Substitutions in a nanobody against an OB-fold protein

Our target is the OB-fold nucleic acid binding domain-containing protein from a Dehalococcoidia bacterium.

Here is the target sequence: MNSKLAQFFLVFFLGLSTGADAHHSFSANYQLDQLVEMEGRVSSFVWRNPHCFLYMEVMTDDGEQVTWMLELLNTILATNVGWTANTFSVGDVLEFSGNPARTGAKRLRTTRIYRLADGFSYDITNRGLGGPNQTIGTQGL

And here is the starting nanobody, numbered straight along its chain: QVQLVESGGALVQPGGSLRLSCAASGFTVSSYFMRWYRQAPGKEREWVAGMGSSGGDTSYEDSVKGRFTISRDDARNTVYLQMNSLKPEDTAVYYCNVWKGGEYWGQGTQVTVSS

Predicted complex (target, then binder):
Amino acid sequence: MNSKLAQFFLVFFLGLSTGADAHHSFSANYQLDQLVEMEGRVSSFVWRNPHCFLYMEVMTDDGEQVTWMLELLNTILATNVGWTANTFSVGDVLEFSGNPARTGAKRLRTTRIYRLADGFSYDITNRGLGGPNQTIGTQGL
Amino acid sequence: QVQLVESGGALVQPGGSLRLSCAASGFTVSSYFMRWYRQAPGKEREWVAGMGSSGGDTSYEDSVKGRFTISRDDARNTVYLQMNSLKPEDTAVYYCNVWKGGEYWGQGTQVTVSS
């Protein structure tokens, strides 16, 4: 009973299942089976919906400075883990990782951040706020 | 495969000094952020010191600043933690740490500061 109409509705609902940052939206934009790791300095932190962003200045092996855009949490999730618009400051030295954009643009779906100056850490699975006396363990608490 | 092996932990008197070593294999220490953590009995593991990859930028938790120095020897692929003016509060297992596609820890080395 719904075999052909269900196929149309199923396709339509599968399209709708990608609402606000649904899994299909991430896989359409990012190579989720790849992970890149880099270090750089914060040039800007954008506190905004639907996502916060970090702009990172990364020095290539050739000595060029390139800007990477790190897609982060939305402001609701970020607030829940104790972040504010001041959590990252210009000049912060970060080590970070993420899934690269399919287009080859210098953009990441950010999975991890570590700040050198104070040991702050963030891991997408923990979403905690790290600091000098906050041990990360395997997942960052 | 990534491996970290800490050594140099010992029993020392307050005011003493120790140098911890972290011998690394499976990656080049100068290409990654290297970190020291410590864990006292009954406490969570806490960050102690970090070293950036390229310029040797270093950072320290407030309670060790001025007493501890992180450094590295690229030829030996080894990271050090020089610990001076040791206090009983520094008693802990010390761990070396790197993130390279995942988080890696050594087995730790015990430092005990007591008279």
């Amino acid at each position: 009973m719904n075999s052909k109409l269900a196929q149309f509705f199923l396709v339509f609902f599968l399209g709708l299942s990608t609402g606000a940052d649904a899994h299909h939206s991430f896989s359409a934009n990012y190579q989720l089976d790849q992970l890149v790791e880099m270090e750089g300095r914060v040039s800007s932190f954008v506190w905004r919906n639907p996502h916060c962003f970090l702009y990172m200045e990364v020095m290539t092996d050739d000595g060029e400075q390139v800007t990477w855009m790190l897609e982060l949490l939305n402001t609701i999730l970020a607030t829940n883990v104790g972040w504010t618009a001041n959590t990252f400051s210009v000049g912060d030295v970060l080590e970070f990782s993420g899934n690269p954009a399919r287009t080859g643009a210098k953009r990441l779906r950010t999975t991890r951040i570590y700040r050198l100056a104070d040991g702050f850490s963030y891991d997408i699975t923990n979403r905690g706020l790290g600091g000098p006396n906050q041990t990360i363990g395997t997942q960052g608490l | 495969q990534v491996q970290l092996v800490e050594s140099g932990g010992a029993l020392v008197q307050p005011g003493g000094s120790l140098r911890l070593s972290c011998a690394a294999s499976g990656f080049t220490v100068s290409s990654y952020f290297m970190r020291w953590y410590r864990q006292a009995p009954g406490k969570e593991r806490e960050w102690v010191a970090g070293m950036g990859s390229s310029g040797g930028d270093t950072s320290y938790e407030d309670s060790v600043k001025g007493r501890f120095t992180i450094s590295r020897d690229d030829a030996r692929n080894t990271v050090y933690l020089q610990m001076n003016s040791l206090k009983p509060e520094d008693t802990a297992v010390y761990y070396c740490n790197v993130w390279k596609g995942g988080e890696y820890w050594g087995q730790g080395t015990q430092v005990t500061v007591s008279s």

Every structure and effect we discuss is a computed prediction, and none has been confirmed by experiment.

We begin with R35Q, in the nanobody's CDR1. The arginine forms a salt bridge with target E95 and rests against target Y114, close to the like charge of target R112. Predicted affinity decreases sharply, and the variant has no reliable placement on the target. Glutamine is neutral, so the salt bridge is probably worth more than any relief from repulsion.

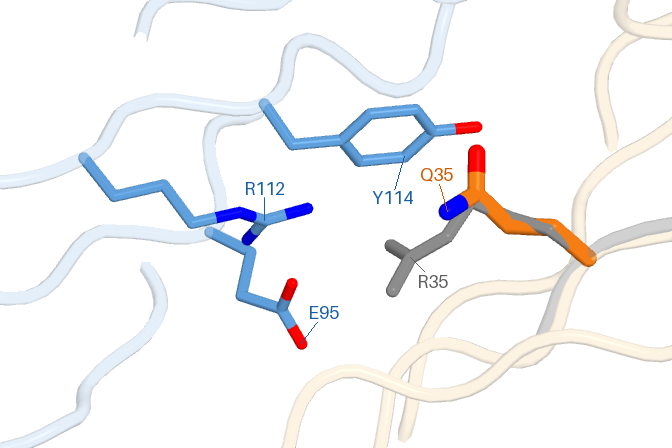
R35Q overlaid on the reference pose, with the old side chain gray, the new one orange, and target E95, R112 and Y114 blue. Only one of the repeated predictions is pictured each time, with dashes for its possible hydrogen bonds; the text follows the consensus of the predictions, so the two can differ.

Round two tries F33I, also in CDR1. The phenylalanine lies against target E39, V93, L94, E95, Y114 and L116, and its backbone hydrogen bonds to E95. This variant comes out far behind in the prediction, with no dependable pose. A smaller, branched side chain presumably cannot cover the patch as a flat ring does.

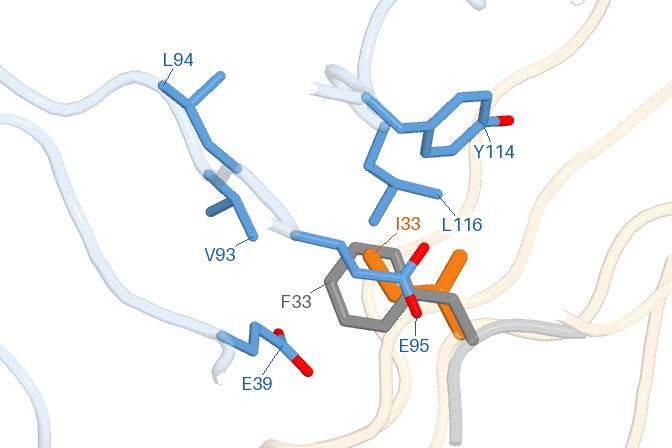
F33I among target E39, V93, L94, E95, Y114 and L116.

Now we move to CDR3 for W99R. The tryptophan touches target L35, E37, S97 and R112. The substitution is predicted to weaken binding greatly, and no convincing complex emerges. Arginine might seem a partner for target E37, but it gives up the aromatic surface and may be repelled by target R112.

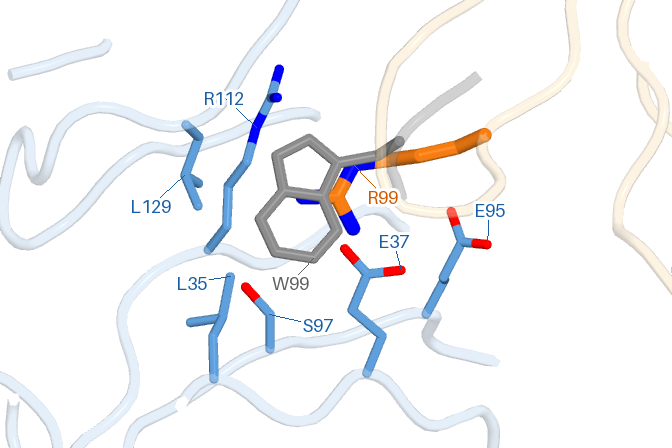
W99R with target L35, E37, E95, S97 and R112.

Round four is G102D, at a CDR3 glycine that only grazes target E37. Predicted affinity increases, and this variant replaces the starting design as our reference, the best so far. The aspartate also just grazes E37, while binder W99 loses its contact with target S97, so the contacts do not explain the gain.

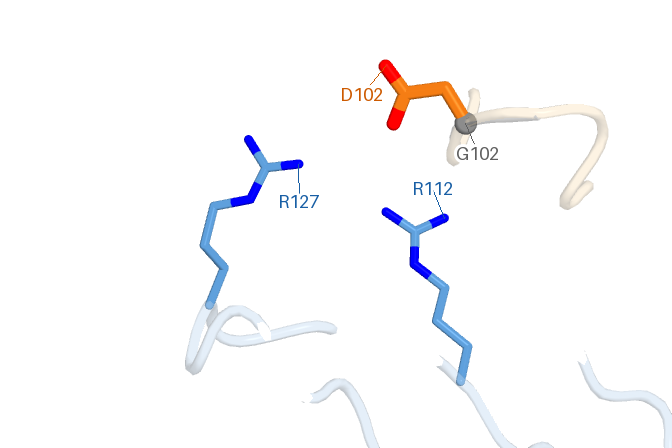
G102D with target R112 and R127.

With D102 in place, round five repeats F33I. The ring still covers the target patch around V93, Y114 and L116. Once more, predicted affinity is much lower and the pose is uncertain. The change in CDR3 does not seem to have eased the need for this ring.

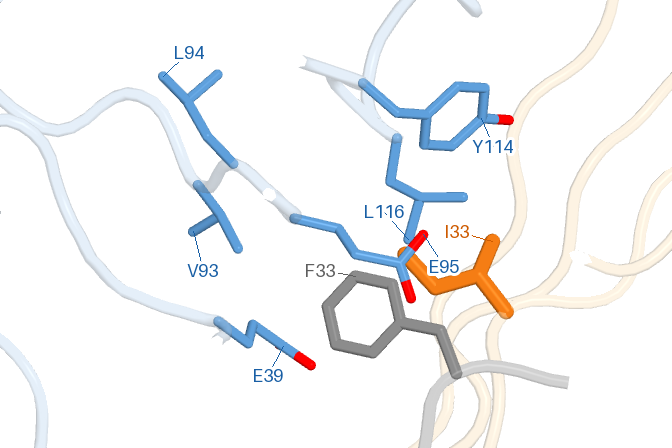
F33I in the D102 background, with target V93, Y114, L116 and their neighbours.

Round six brings G50Q, in CDR2, where the glycine makes only faint contact with target Y114 and L116. It is predicted to be strongly deleterious, and the nanobody cannot be placed with confidence. Faint contact need not mean spare room, and a side chain here may crowd the interface.

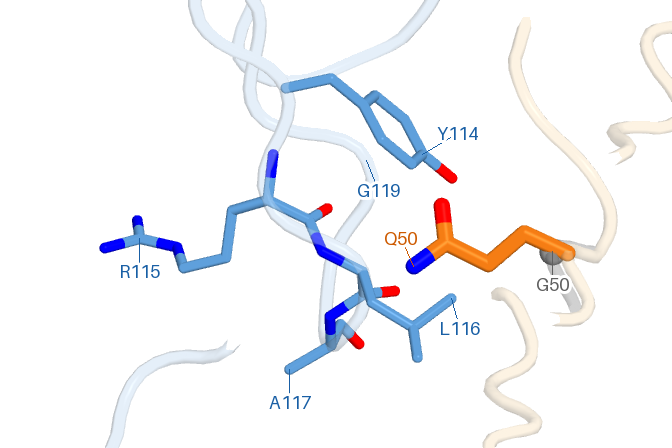
G50Q overlaid on the reference pose, near target Y114, R115 and L116.

Round seven pairs two CDR3 substitutions, W99F and E103D. In the reference, the tryptophan leans on target R112, which the glutamate scarcely reaches. The pair comes out ahead in the prediction, and both are carried forward.

The pose shifts, and F99 meets target E37, E95, S97 and R112. D103 forms a salt bridge with target R112 and touches target L129, although it sits near the like charge of target D123. Binder Y37, in the framework, also gains contact with L129. The smaller side chains may let the loop settle closer, but we cannot credit either one alone.

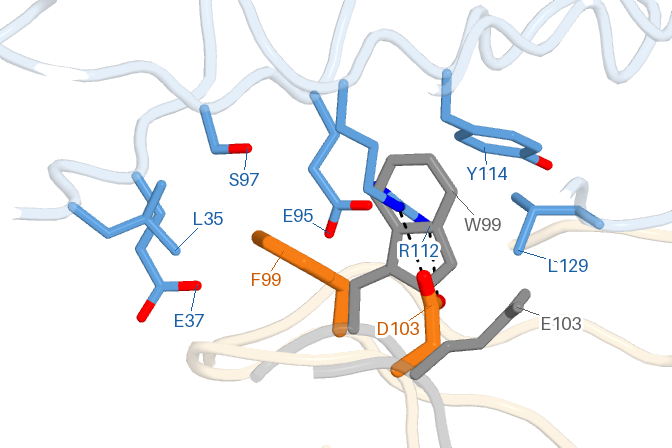
W99F and E103D with target E37, E95, S97, R112 and L129.

Next is S59I, in CDR2. The serine hydrogen bonds to the backbone of target L116 and touches target A117. Predicted affinity decreases steeply, leaving no trustworthy pose. Isoleucine has no hydroxyl to make that bond, and its bulk probably fits poorly so near the target's main chain.

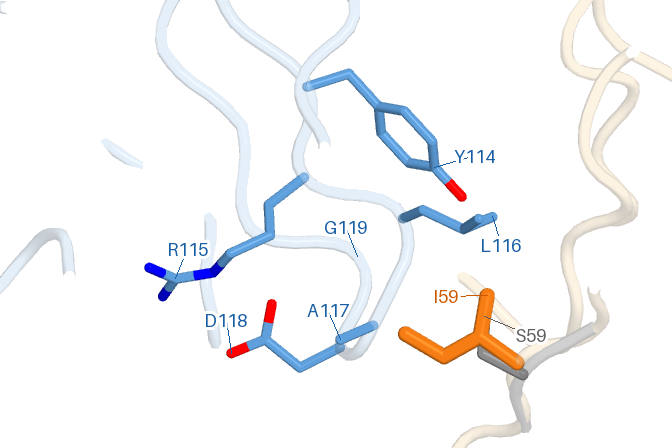
S59I overlaid on the reference pose, beside target L116, A117 and D118.

Round nine combines F33Y with D57L. F33 occupies its patch around target V93, Y114 and L116, while D57, in CDR2, just brushes L116. Together they are predicted to weaken binding severely, and there is no settled complex to inspect. The added hydroxyl may be hard to bury, though the leucine could also be responsible.

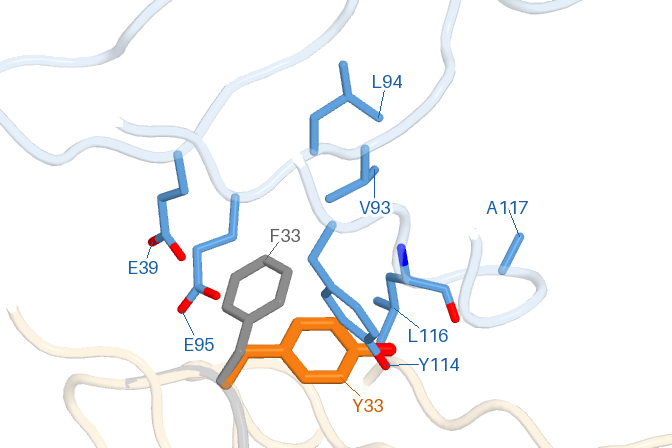
F33Y overlaid on the reference pose, with target E39, V93, E95, Y114 and L116.

In round ten we have G52L and F99Y. The CDR2 glycine lightly touches target L116, and F99 sits against target E37, E95, S97 and R112. Predicted affinity is far lower, so the reference stands.

In a shifted pose, L52 contacts target V93 and L116, while Y99 hydrogen bonds to target S97 and stays against R112. Binder D57 gains a salt bridge with target R41, and binder S59 gains packing with target L116 and a hydrogen bond to the backbone of A117. However, binder F33 loses target V93, binder Y37 loses target L129, and a backbone hydrogen bond between binder R45 and target G131 disappears. The new contacts apparently fail to repay the disturbance, and either substitution could be its cause.

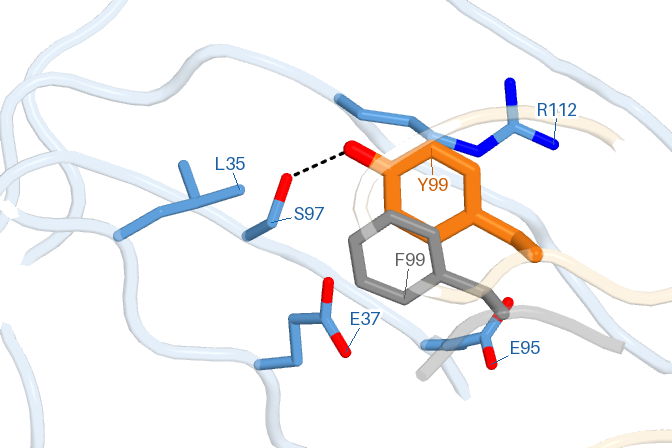
F99Y with target L35, E37, E95, S97 and R112.

Round eleven makes a single substitution, F99L, replacing the ring that lies against target E37, E95, S97 and R112. It falls far behind in the prediction and yields no reliable pose. Taken with the arginine in round three, this suggests that the site prefers an aromatic face, and that being hydrophobic is not enough.

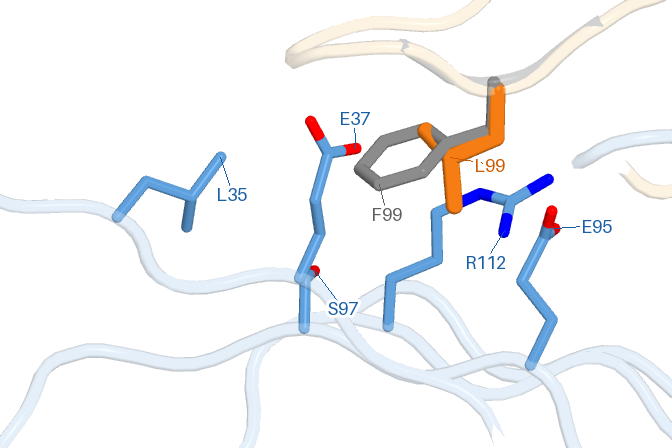
F99L overlaid on the reference pose, with target E37, E95, S97 and R112.

Round twelve is D102I. In the current reference, this aspartate forms a salt bridge with target R127. The substitution is predicted to be about neutral, and we keep D102. Isoleucine makes no consistent target contact, and the backbone bond between binder R45 and target G131 is lost. The salt bridge seems dispensable, perhaps because water competes for those charges.

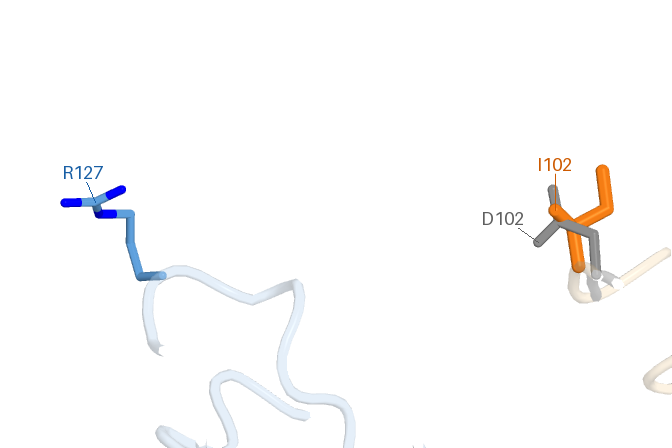
D102I with target R127.

Next door, round thirteen tries G101I. This glycine hydrogen bonds through its backbone to target E37. Predicted affinity decreases greatly, and the binding geometry becomes uncertain. Glycine allows backbone shapes that isoleucine resists, and the loop may need one of them to make that bond.

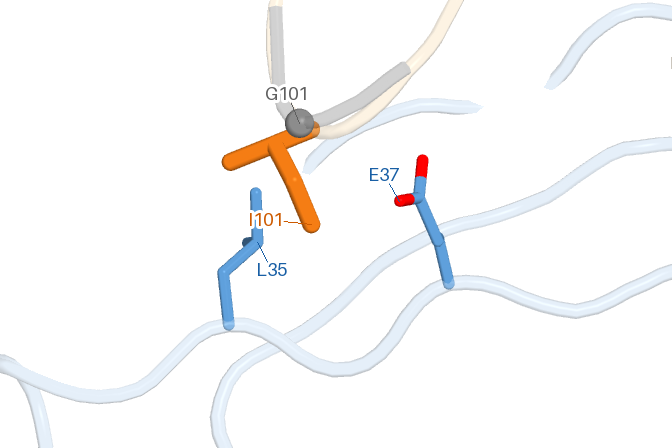
G101I overlaid on the reference pose, near target L35 and E37.

Round fourteen returns to F33Y, now with S59T. The ring covers its usual target patch, and the serine bonds to the backbone of target L116 while touching A117. The pair is predicted to be highly deleterious, with no credible pose. Both variants containing Y33 have fared badly, which casts suspicion on its hydroxyl, but neither isolates it. Threonine's extra methyl group could also crowd position 59.

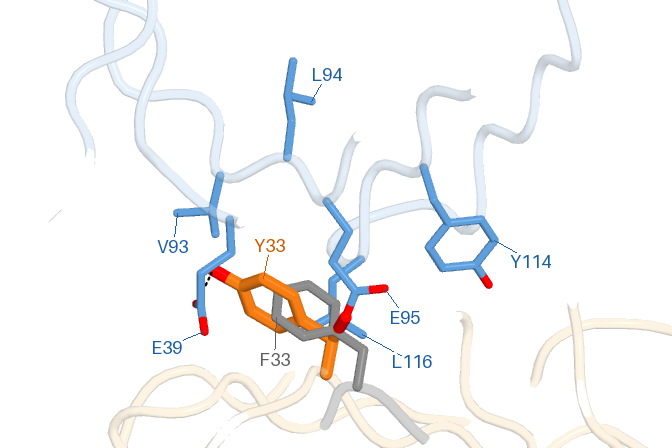
F33Y among target E39, V93, L94, E95, Y114 and L116.

Round fifteen introduces two valines, S53V and D103V. S53, in CDR2, hydrogen bonds to target E39, and D103 pairs with target R112 while touching L129. Predicted affinity is much lower, and no clear placement is found. Valine's side chain can make neither polar interaction, a likely explanation, although we cannot say which loss matters more.

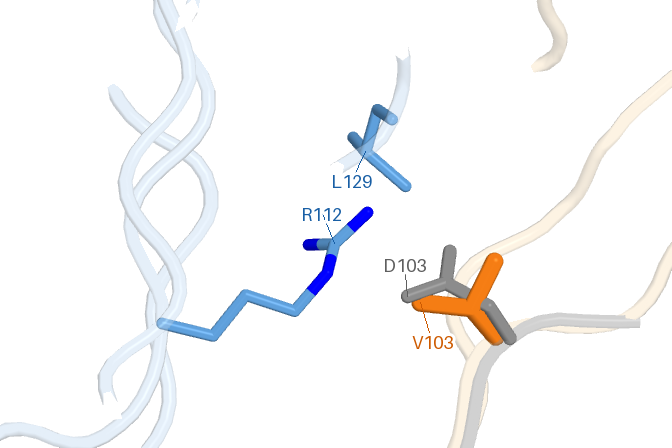
D103V overlaid on the reference pose, with target R112 and L129.

In round sixteen, F33V replaces the ring spanning target E39, V93, L94, E95, Y114 and L116. The variant comes out well behind in the prediction, without a dependable pose. Like isoleucine, valine probably leaves too much of this broad surface uncovered.

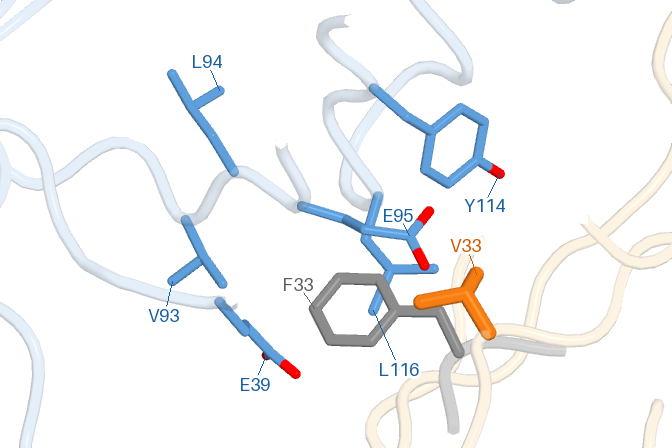
F33V among target E39, V93, L94, E95, Y114 and L116.

Round seventeen tests Y32R, at a CDR1 tyrosine with no persistent target contact. It is predicted to strengthen binding, and the variant becomes the reference. R32 forms a salt bridge with target E37, while binder F99 loses contact with target E95. The gain plausibly comes from giving an idle position a long, positive side chain that can reach an acidic one.

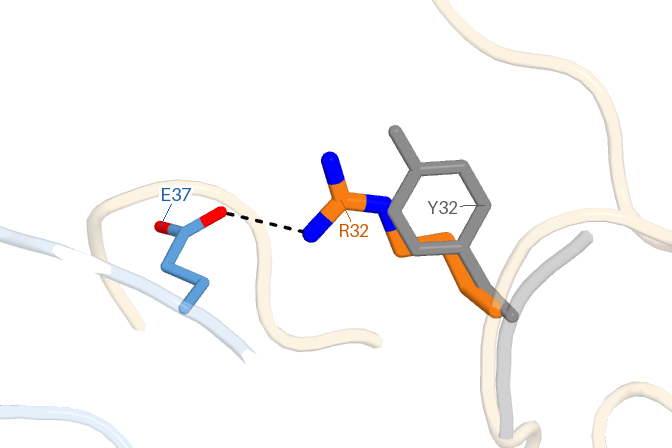
Y32R with target E37.

Round eighteen tries G50F, at the glycine that skims target Y114 and L116. Predicted affinity decreases sharply, and the complex is poorly defined. With both glutamine and phenylalanine disfavored here, lack of space is the simplest inference.

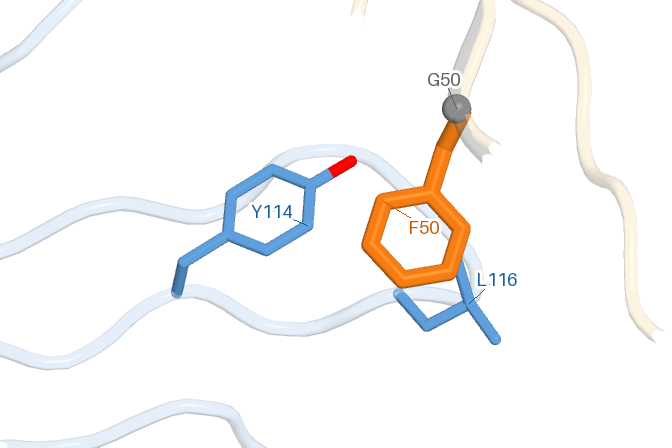
G50F overlaid on the reference pose, beside target Y114 and L116.

So the best design is the one from round seventeen, carrying Y32R, W99F, G102D and E103D. Its predicted affinity is far higher than that of the starting nanobody, and its interface is modelled with confidence.

Here is its sequence: QVQLVESGGALVQPGGSLRLSCAASGFTVSSRFMRWYRQAPGKEREWVAGMGSSGGDTSYEDSVKGRFTISRDDARNTVYLQMNSLKPEDTAVYYCNVFKGDDYWGQGTQVTVSS

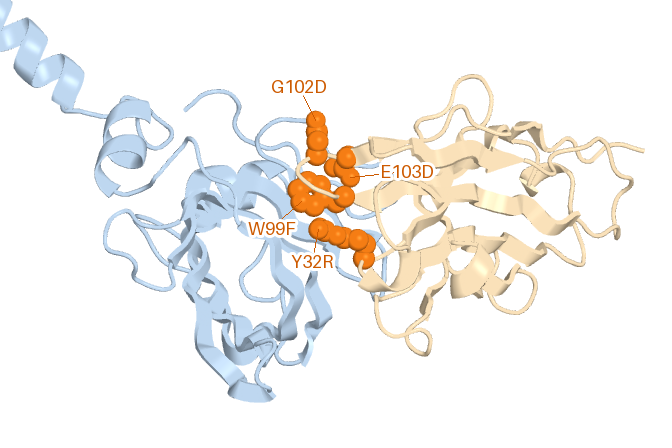
The whole final complex, with the target pale blue, the nanobody pale orange, and the side chains that differ from the start as orange spheres.

What, then, does this target want from a binder? The predictions favor aromatic rings against its strands: phenylalanine at binder position 33, and a ring at 99, where phenylalanine does best in combination with D103. Around them they favor complementary charges, with binder R32 meeting target E37, binder R35 meeting target E95, and binder D103 meeting target R112.

They also favor keeping small residues where the chains come close. Binder S53 bonds to target E39 and binder S59 to the backbone of target L116, while glycine suits binder positions 50 and 101. The framework adds modelled contacts that no substitution tested, with binder W47 at target Y114, and binder Y37, R45 and W105 around target L129.

The predictions argue against aliphatic replacements for either ring, neutralizing binder R35, or adding bulk at binder positions 50, 59 and 101. Tyrosine at 33 or 99, leucine at 52 or 57, and valine at 53 or 103 are suspect, though each appears only in a pair. Position 102 looks more forgiving, with aspartate and isoleucine predicted to serve about equally well.